# Substitutions in a minibinder for a halobacterial phosphohydrolase

Target, a metal-dependent phosphohydrolase from Halobacteria: MVDSQAGSGRIETYSGCGFDVFDPDPDDVRLLDIAAGLAHACRFGGHCRRFYSVAHHSIHVSRELPADSPRLQLLGLLHDAGEAYVGDVPRPLKARFESFERVEERVLDAVWTAFDIEPPTDDEWDRVMAADDRLLAYEADRILEDGSWAGRAPDLEYDLRSDSFDAIRERFVSRGEALLAEL

Starting binder, 65 residues in three helices: MSAGEEWRLLRRQPPANPELRQLYLQELDRLEALAYAMLRHGEISEEDGRELIRMLRQYIREARQ

Structure prediction before any mutation:
Amino acid sequence: MVDSQAGSGRIETYSGCGFDVFDPDPDDVRLLDIAAGLAHACRFGGHCRRFYSVAHHSIHVSRELPADSPRLQLLGLLHDAGEAYVGDVPRPLKARFESFERVEERVLDAVWTAFDIEPPTDDEWDRVMAADDRLLAYEADRILEDGSWAGRAPDLEYDLRSDSFDAIRERFVSRGEALLAEL
Amino acid sequence: MSAGEEWRLLRRQPPANPELRQLYLQELDRLEALAYAMLRHGEISEEDGRELIRMLRQYIREARQ
């Protein structure tokens, strides 16, 4: 008899859904679960001077992208959705162990399918990553002790103050729903 | 920004704030569990999987001290 608990890679999400990170099913993807997973994840591996979630970061990346492109803003909002299910994987580990990237890519593909979003083109992804890099430099300057390794901080005005898990999760969901409605 | 420099900064010492330190340990425990699951399901080679688990256990030990 096969033990159903032996389903490695299966997790129970915030909404109570089963989700298999190694064989993700778009029907199991929920915007609420992405929001919750990212709202619980602290940026910079928790070395911030105060808690600042990946969800909060993702909202700002979305806002940094062109206001006349709901698609780009949604790609920015969801760019770290794989981390909601797989957890944050530091860049040196991803560089050394190619398997992490493959697992994350499959999860992201399921996310795009679940929301009926065409996967990003290379050009679109470059724009999202550029916005992500700008937010990284701005955030590191303000919430890490030194932060200078992230480059020169751009002149931005995003609010980086701590906010509750519930508040950030709800802001993420509301923004995602609004952007989806505009497609 | 180089991936090596970012990693060094993020893991040099566990966060001083106790709440953030707990979150850091939880993330390492999650990564270790994922590494074992990847091995079990053939998502990573045995050689790479063992190396990854060794590295993660070292990080966890250092963070708990």

The binder's first helix and the loop after it lie against target G46, H47 and W149. Its second helix runs from target F51 past V89 to F22 and F100, and its third covers target L93 and F97, beside R96. The binding effects and structures that follow are all predicted by computation, not measured.

Each mutant is compared with the parent sequence, the best design so far.

## L9->R

Binder L9, in the first helix, has no lasting contact with the target. With arginine, predicted binding comes out stronger than for the parent sequence, and the substitution is kept.

R9 also lacks a stable partner, but binder A3 and W7 now meet target W149, and binder L56 meets target L93. The benefit may be indirect, through a shift in how the binder sits.

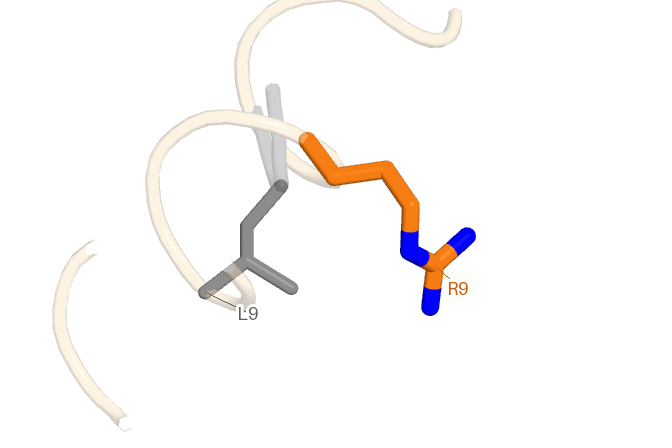
L9->R, with the old binder overlaid on the new pose: old side chain gray, new orange, and no target residue (blue elsewhere) near enough to draw. These views use one predicted model apiece and draw its polar contacts as dashes; some don't hold up in repeat predictions, and the text doesn't count them.

## D48->N

Binder D48, in the third helix, rests against target F97. The mutant's affinity is estimated to be lower than the parent's, so D48 stays.

N48 still touches target F97. Losing a negative charge near target R96 is a plausible cause.

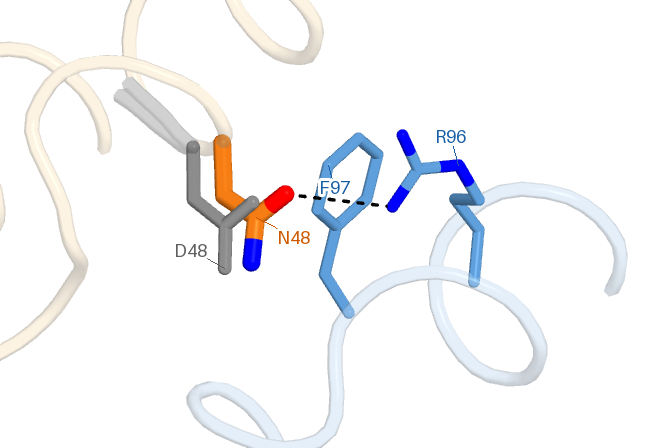
D48->N with target R96 and F97.

## E51->D

Binder E51, one turn along, also lies against target F97. The change is predicted to hurt binding and is dropped.

D51 keeps that contact and forms a salt bridge with target R96, so the contacts do not explain the loss. Aspartate's shorter reach or poorer fit in a helix may matter.

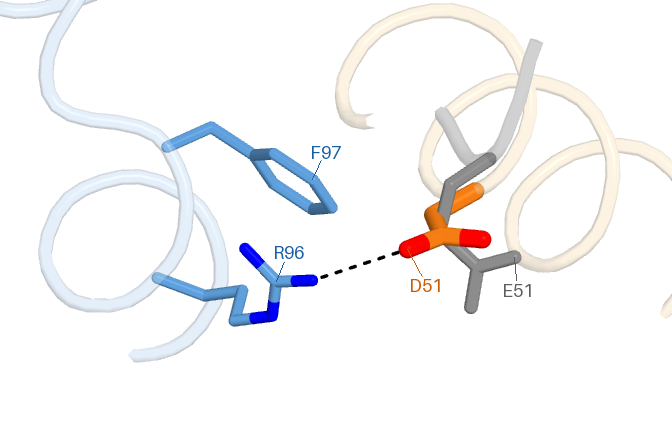
E51->D with target R96 and F97.

## R30->K + M55->I

Binder R30, in the second helix, grazes target Y85, V86 and G87, while binder M55, in the third, covers target L93 and F97. With both substitutions, computed binding comes out about equal to the parent's, and neither is kept.

K30 has no persistent contact, and I55 retains both of methionine's partners, suggesting that either hydrophobic side chain can serve.

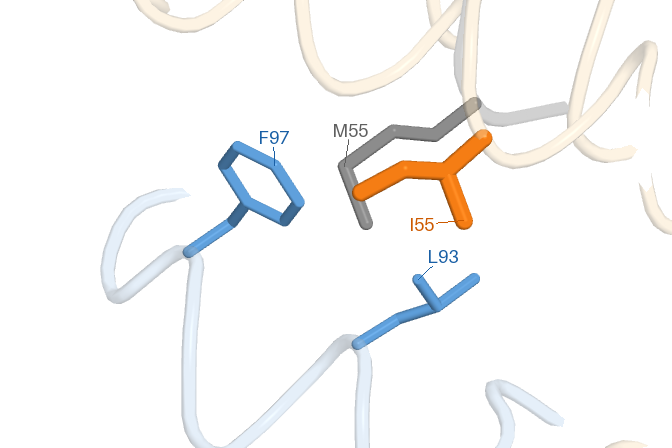
M55->I with target L93 and F97.

## P15->F

Binder P15, in the loop after the first helix, sits against target G46 and H47. The mutant's affinity is estimated to be higher, and it becomes the parent sequence.

F15 touches the same residues, perhaps covering them more fully with its flat ring. The first helix also rearranges its contacts: binder E6 gains a salt bridge to target R91, and binder M1 replaces A3 and W7 against target W149.

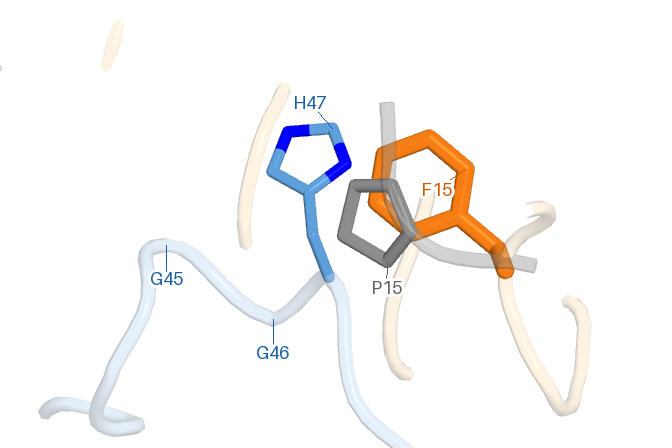
P15->F with target G45, G46 and H47, the old binder overlaid on the new pose.

## E51->Q

Binder E51 leans on target F97, and glutamine preserves its length without its charge. The change is predicted to be neutral for binding, so E51 remains.

Q51 keeps the packing and hydrogen-bonds to target R96. Taken with the aspartate mutant, this suggests that length or helix preference matters more here than charge.

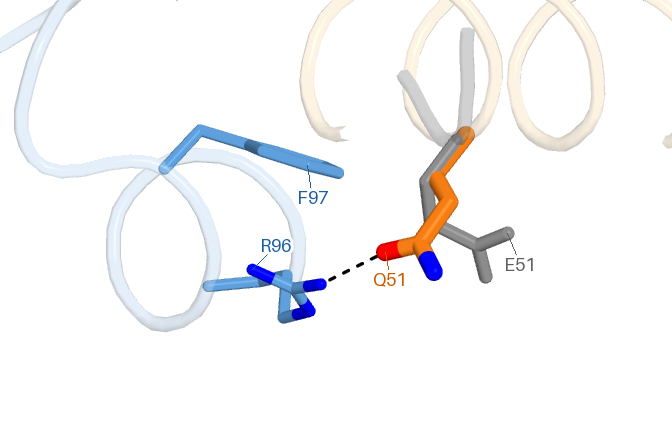
E51->Q with target R96 and F97.

## E27->S

Binder E27, in the second helix, hydrogen-bonds to the backbone of target D88. With serine, modelled binding comes out about the same, and the parent is unchanged.

S27 makes no lasting contact. The lost bond apparently adds little, perhaps because water is an equally good partner.

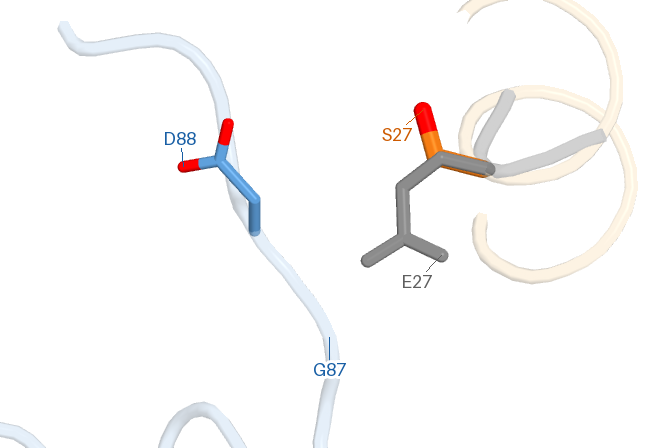
E27->S with target G87 and D88.

## L34->D

Binder L34, in the second helix, presses against target F22. The mutant's affinity is estimated to be far lower than the parent's, and it is discarded.

No reliable bound arrangement emerges, so its contacts are unknown. A carboxylate probably cannot make up for shedding its water in this hydrophobic patch.

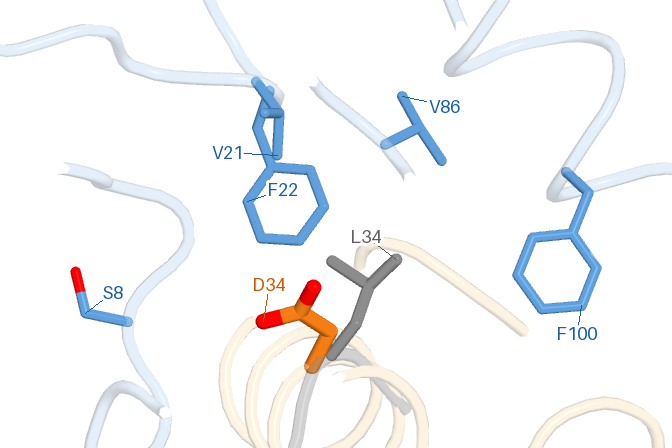
L34->D overlaid on the parent's pose, with target S8, V21, F22, V86 and F100.

## L34->F

The same binder leucine, against target F22, now becomes aromatic. The change is expected to be neutral for binding, and L34 stays.

F34 reaches target V21, F22, V86 and F100. The patch seems to need a nonpolar partner without rewarding extra bulk.

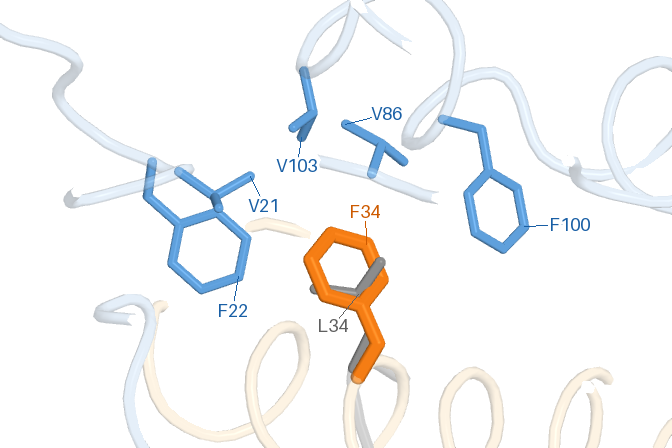
L34->F with target V21, F22, V86, F100 and V103.

## E6->Q

Binder E6, in the first helix, forms a salt bridge with target R91 and lies against target W149. With glutamine, predicted binding comes out level with the parent's, so E6 is retained.

Q6 keeps the tryptophan contact but loses the salt bridge, which therefore appears dispensable.

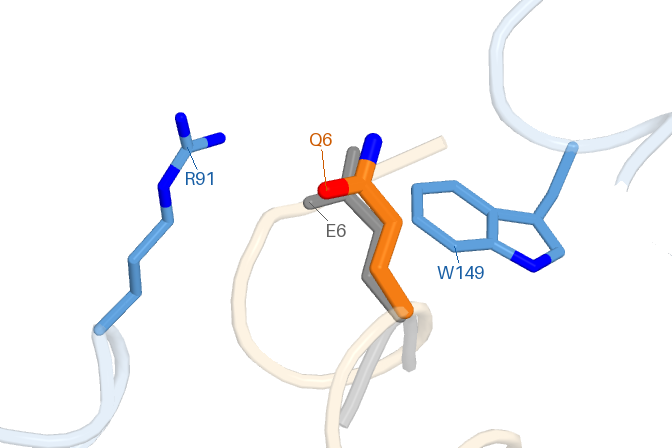
E6->Q with target R91 and W149.

## E43->D + D48->N

Binder E43, in the loop before the third helix, touches target F22, makes a backbone hydrogen bond to target S99 and pairs with target R106. Binder D48 touches target F97 and, in this parent, pairs with target R96. The double mutant's affinity is estimated to be lower, and both substitutions are dropped.

D43 keeps its contacts and adds a backbone hydrogen bond to target R102. N48 loses its salt bridge, which binder E51 takes over. Since D48->N alone is unfavorable in an earlier parent, it is the likelier cause, though D43 is not tested separately.

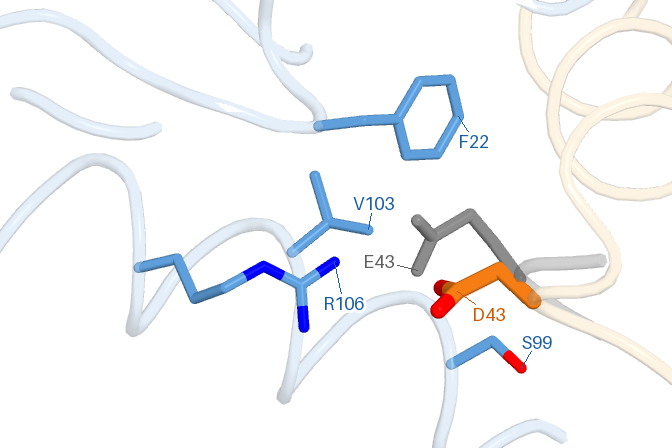
E43->D with target F22, S99, V103 and R106.

## Q13->D

Binder Q13, ending the first helix, touches target L144 and hydrogen-bonds to the backbone of target E145. The change is predicted to hurt binding severely, so Q13 stays.

D13 holds no stable contact, and the first helix also loses its contacts from M1 and E6 to target W149 and from E6 to target R91. Repulsion from target E145 and D146 may displace the helix.

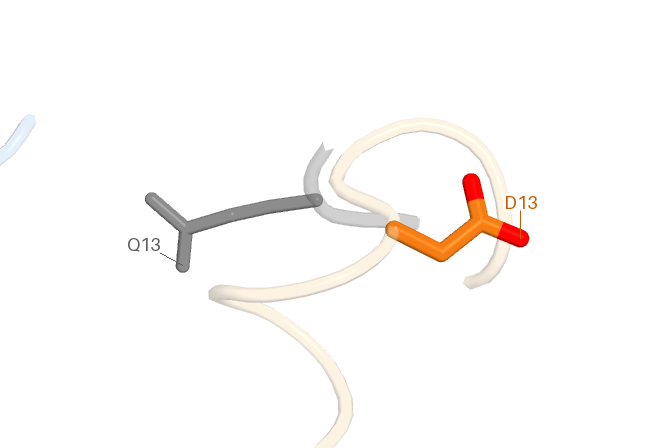
Q13->D, the old binder overlaid on the new pose, with no target residue near enough to draw.

## P14->G

Binder P14, in the adjoining loop, only brushes target E145. With glycine, computed binding comes out stronger, and this mutant becomes the parent sequence.

G14 lightly touches target G46, H47 and C48, while binder W7 gains contact with target H47. A more flexible loop may let the neighboring residues settle better.

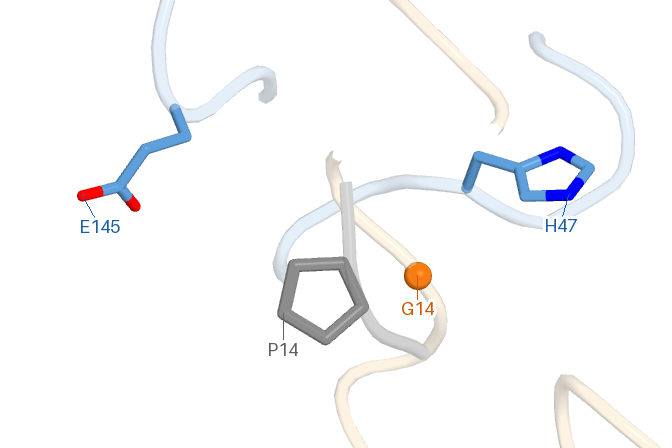
P14->G with target H47 and E145.

## W7->Y

Binder W7, in the first helix, lies against target H47, P90 and P92. The mutant's affinity is estimated to be close to the parent's, and W7 remains.

Y7 loses the histidine but keeps both prolines. Aromatic rings stack well on proline, and the smaller ring seems sufficient.

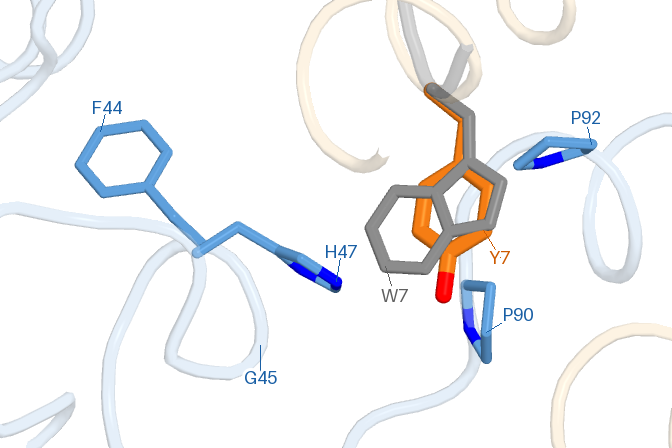
W7->Y with target F44, G45, H47, P90 and P92.

## E6->V

Binder E6 still pairs with target R91 and touches target W149. The change is predicted to hurt binding and is not kept.

V6 keeps only the tryptophan contact. Glutamine gives up the salt bridge without penalty, so valine's branched shape, awkward in a helix, is the likelier problem. Despite new backbone hydrogen bonds to target H47, binder W7 loses that residue, and binder L10 loses target F44 and W149.

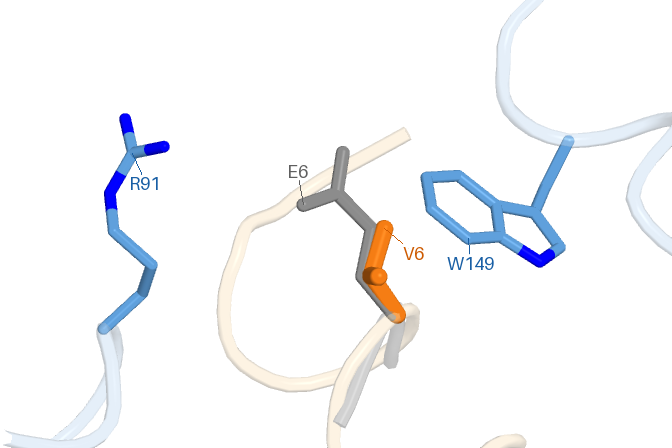
E6->V with target R91 and W149.

## L20->M + E27->N

In the second helix, binder L20 touches target R50 and F51, and binder E27 hydrogen-bonds to the backbone of target D88. With both substitutions, predicted binding comes out stronger than the parent's, and both are kept.

M20 extends its contacts to target G46 and C48, while N27 preserves the hydrogen bond and also nestles against target D88. Flexible methionine may fit better, and a neutral amide may avoid repulsion from that aspartate, but their contributions cannot be separated.

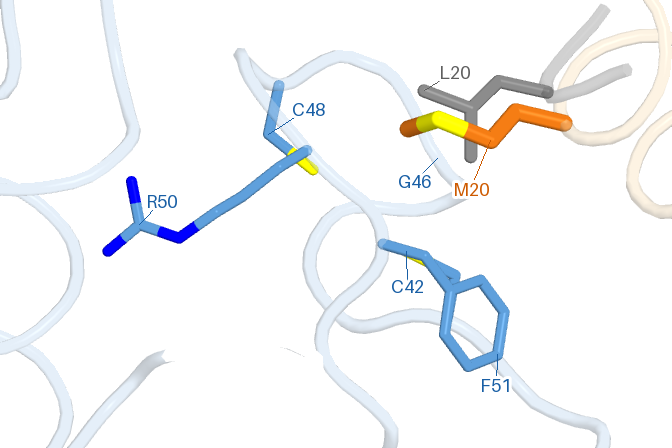
L20->M with target C42, G46, C48, R50 and F51.

## L9->R + P14->G + P15->F + L20->M + E27->N

The best design overall carries these five substitutions and is predicted to bind far more strongly than the starting binder. Its interface is modelled with confidence and includes a salt bridge from binder R9 to target D146.

Final sequence: MSAGEEWRRLRRQGFANPEMRQLYLQNLDRLEALAYAMLRHGEISEEDGRELIRMLRQYIREARQ

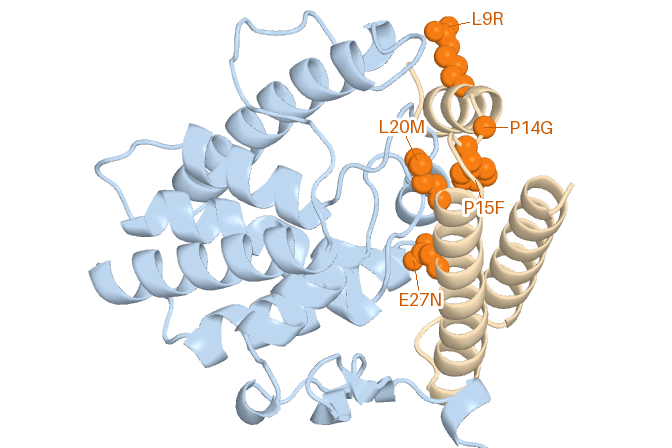
The final complex, with the target pale blue, the binder pale orange and the substituted side chains as orange spheres.

The predictions favor a hydrophobic side chain at binder position 34, facing target F22 and F100, and nonpolar cover for target L93 and F97 from the third helix. Along the first helix, they favor a long polar residue at 6, an aromatic ring at 7, arginine at 9 and glutamine at 13. The target loop around H47 suits binder G14 and F15, and binder M20 and N27 are favored as a pair. Near target R96, binder position 48 prefers aspartate to asparagine, while 51 accepts glutamate or glutamine.

They disfavor aspartate at binder positions 13 and 34 most strongly, where it would face an acidic loop or a hydrophobic patch, and to a lesser degree valine at 6 and aspartate at 51.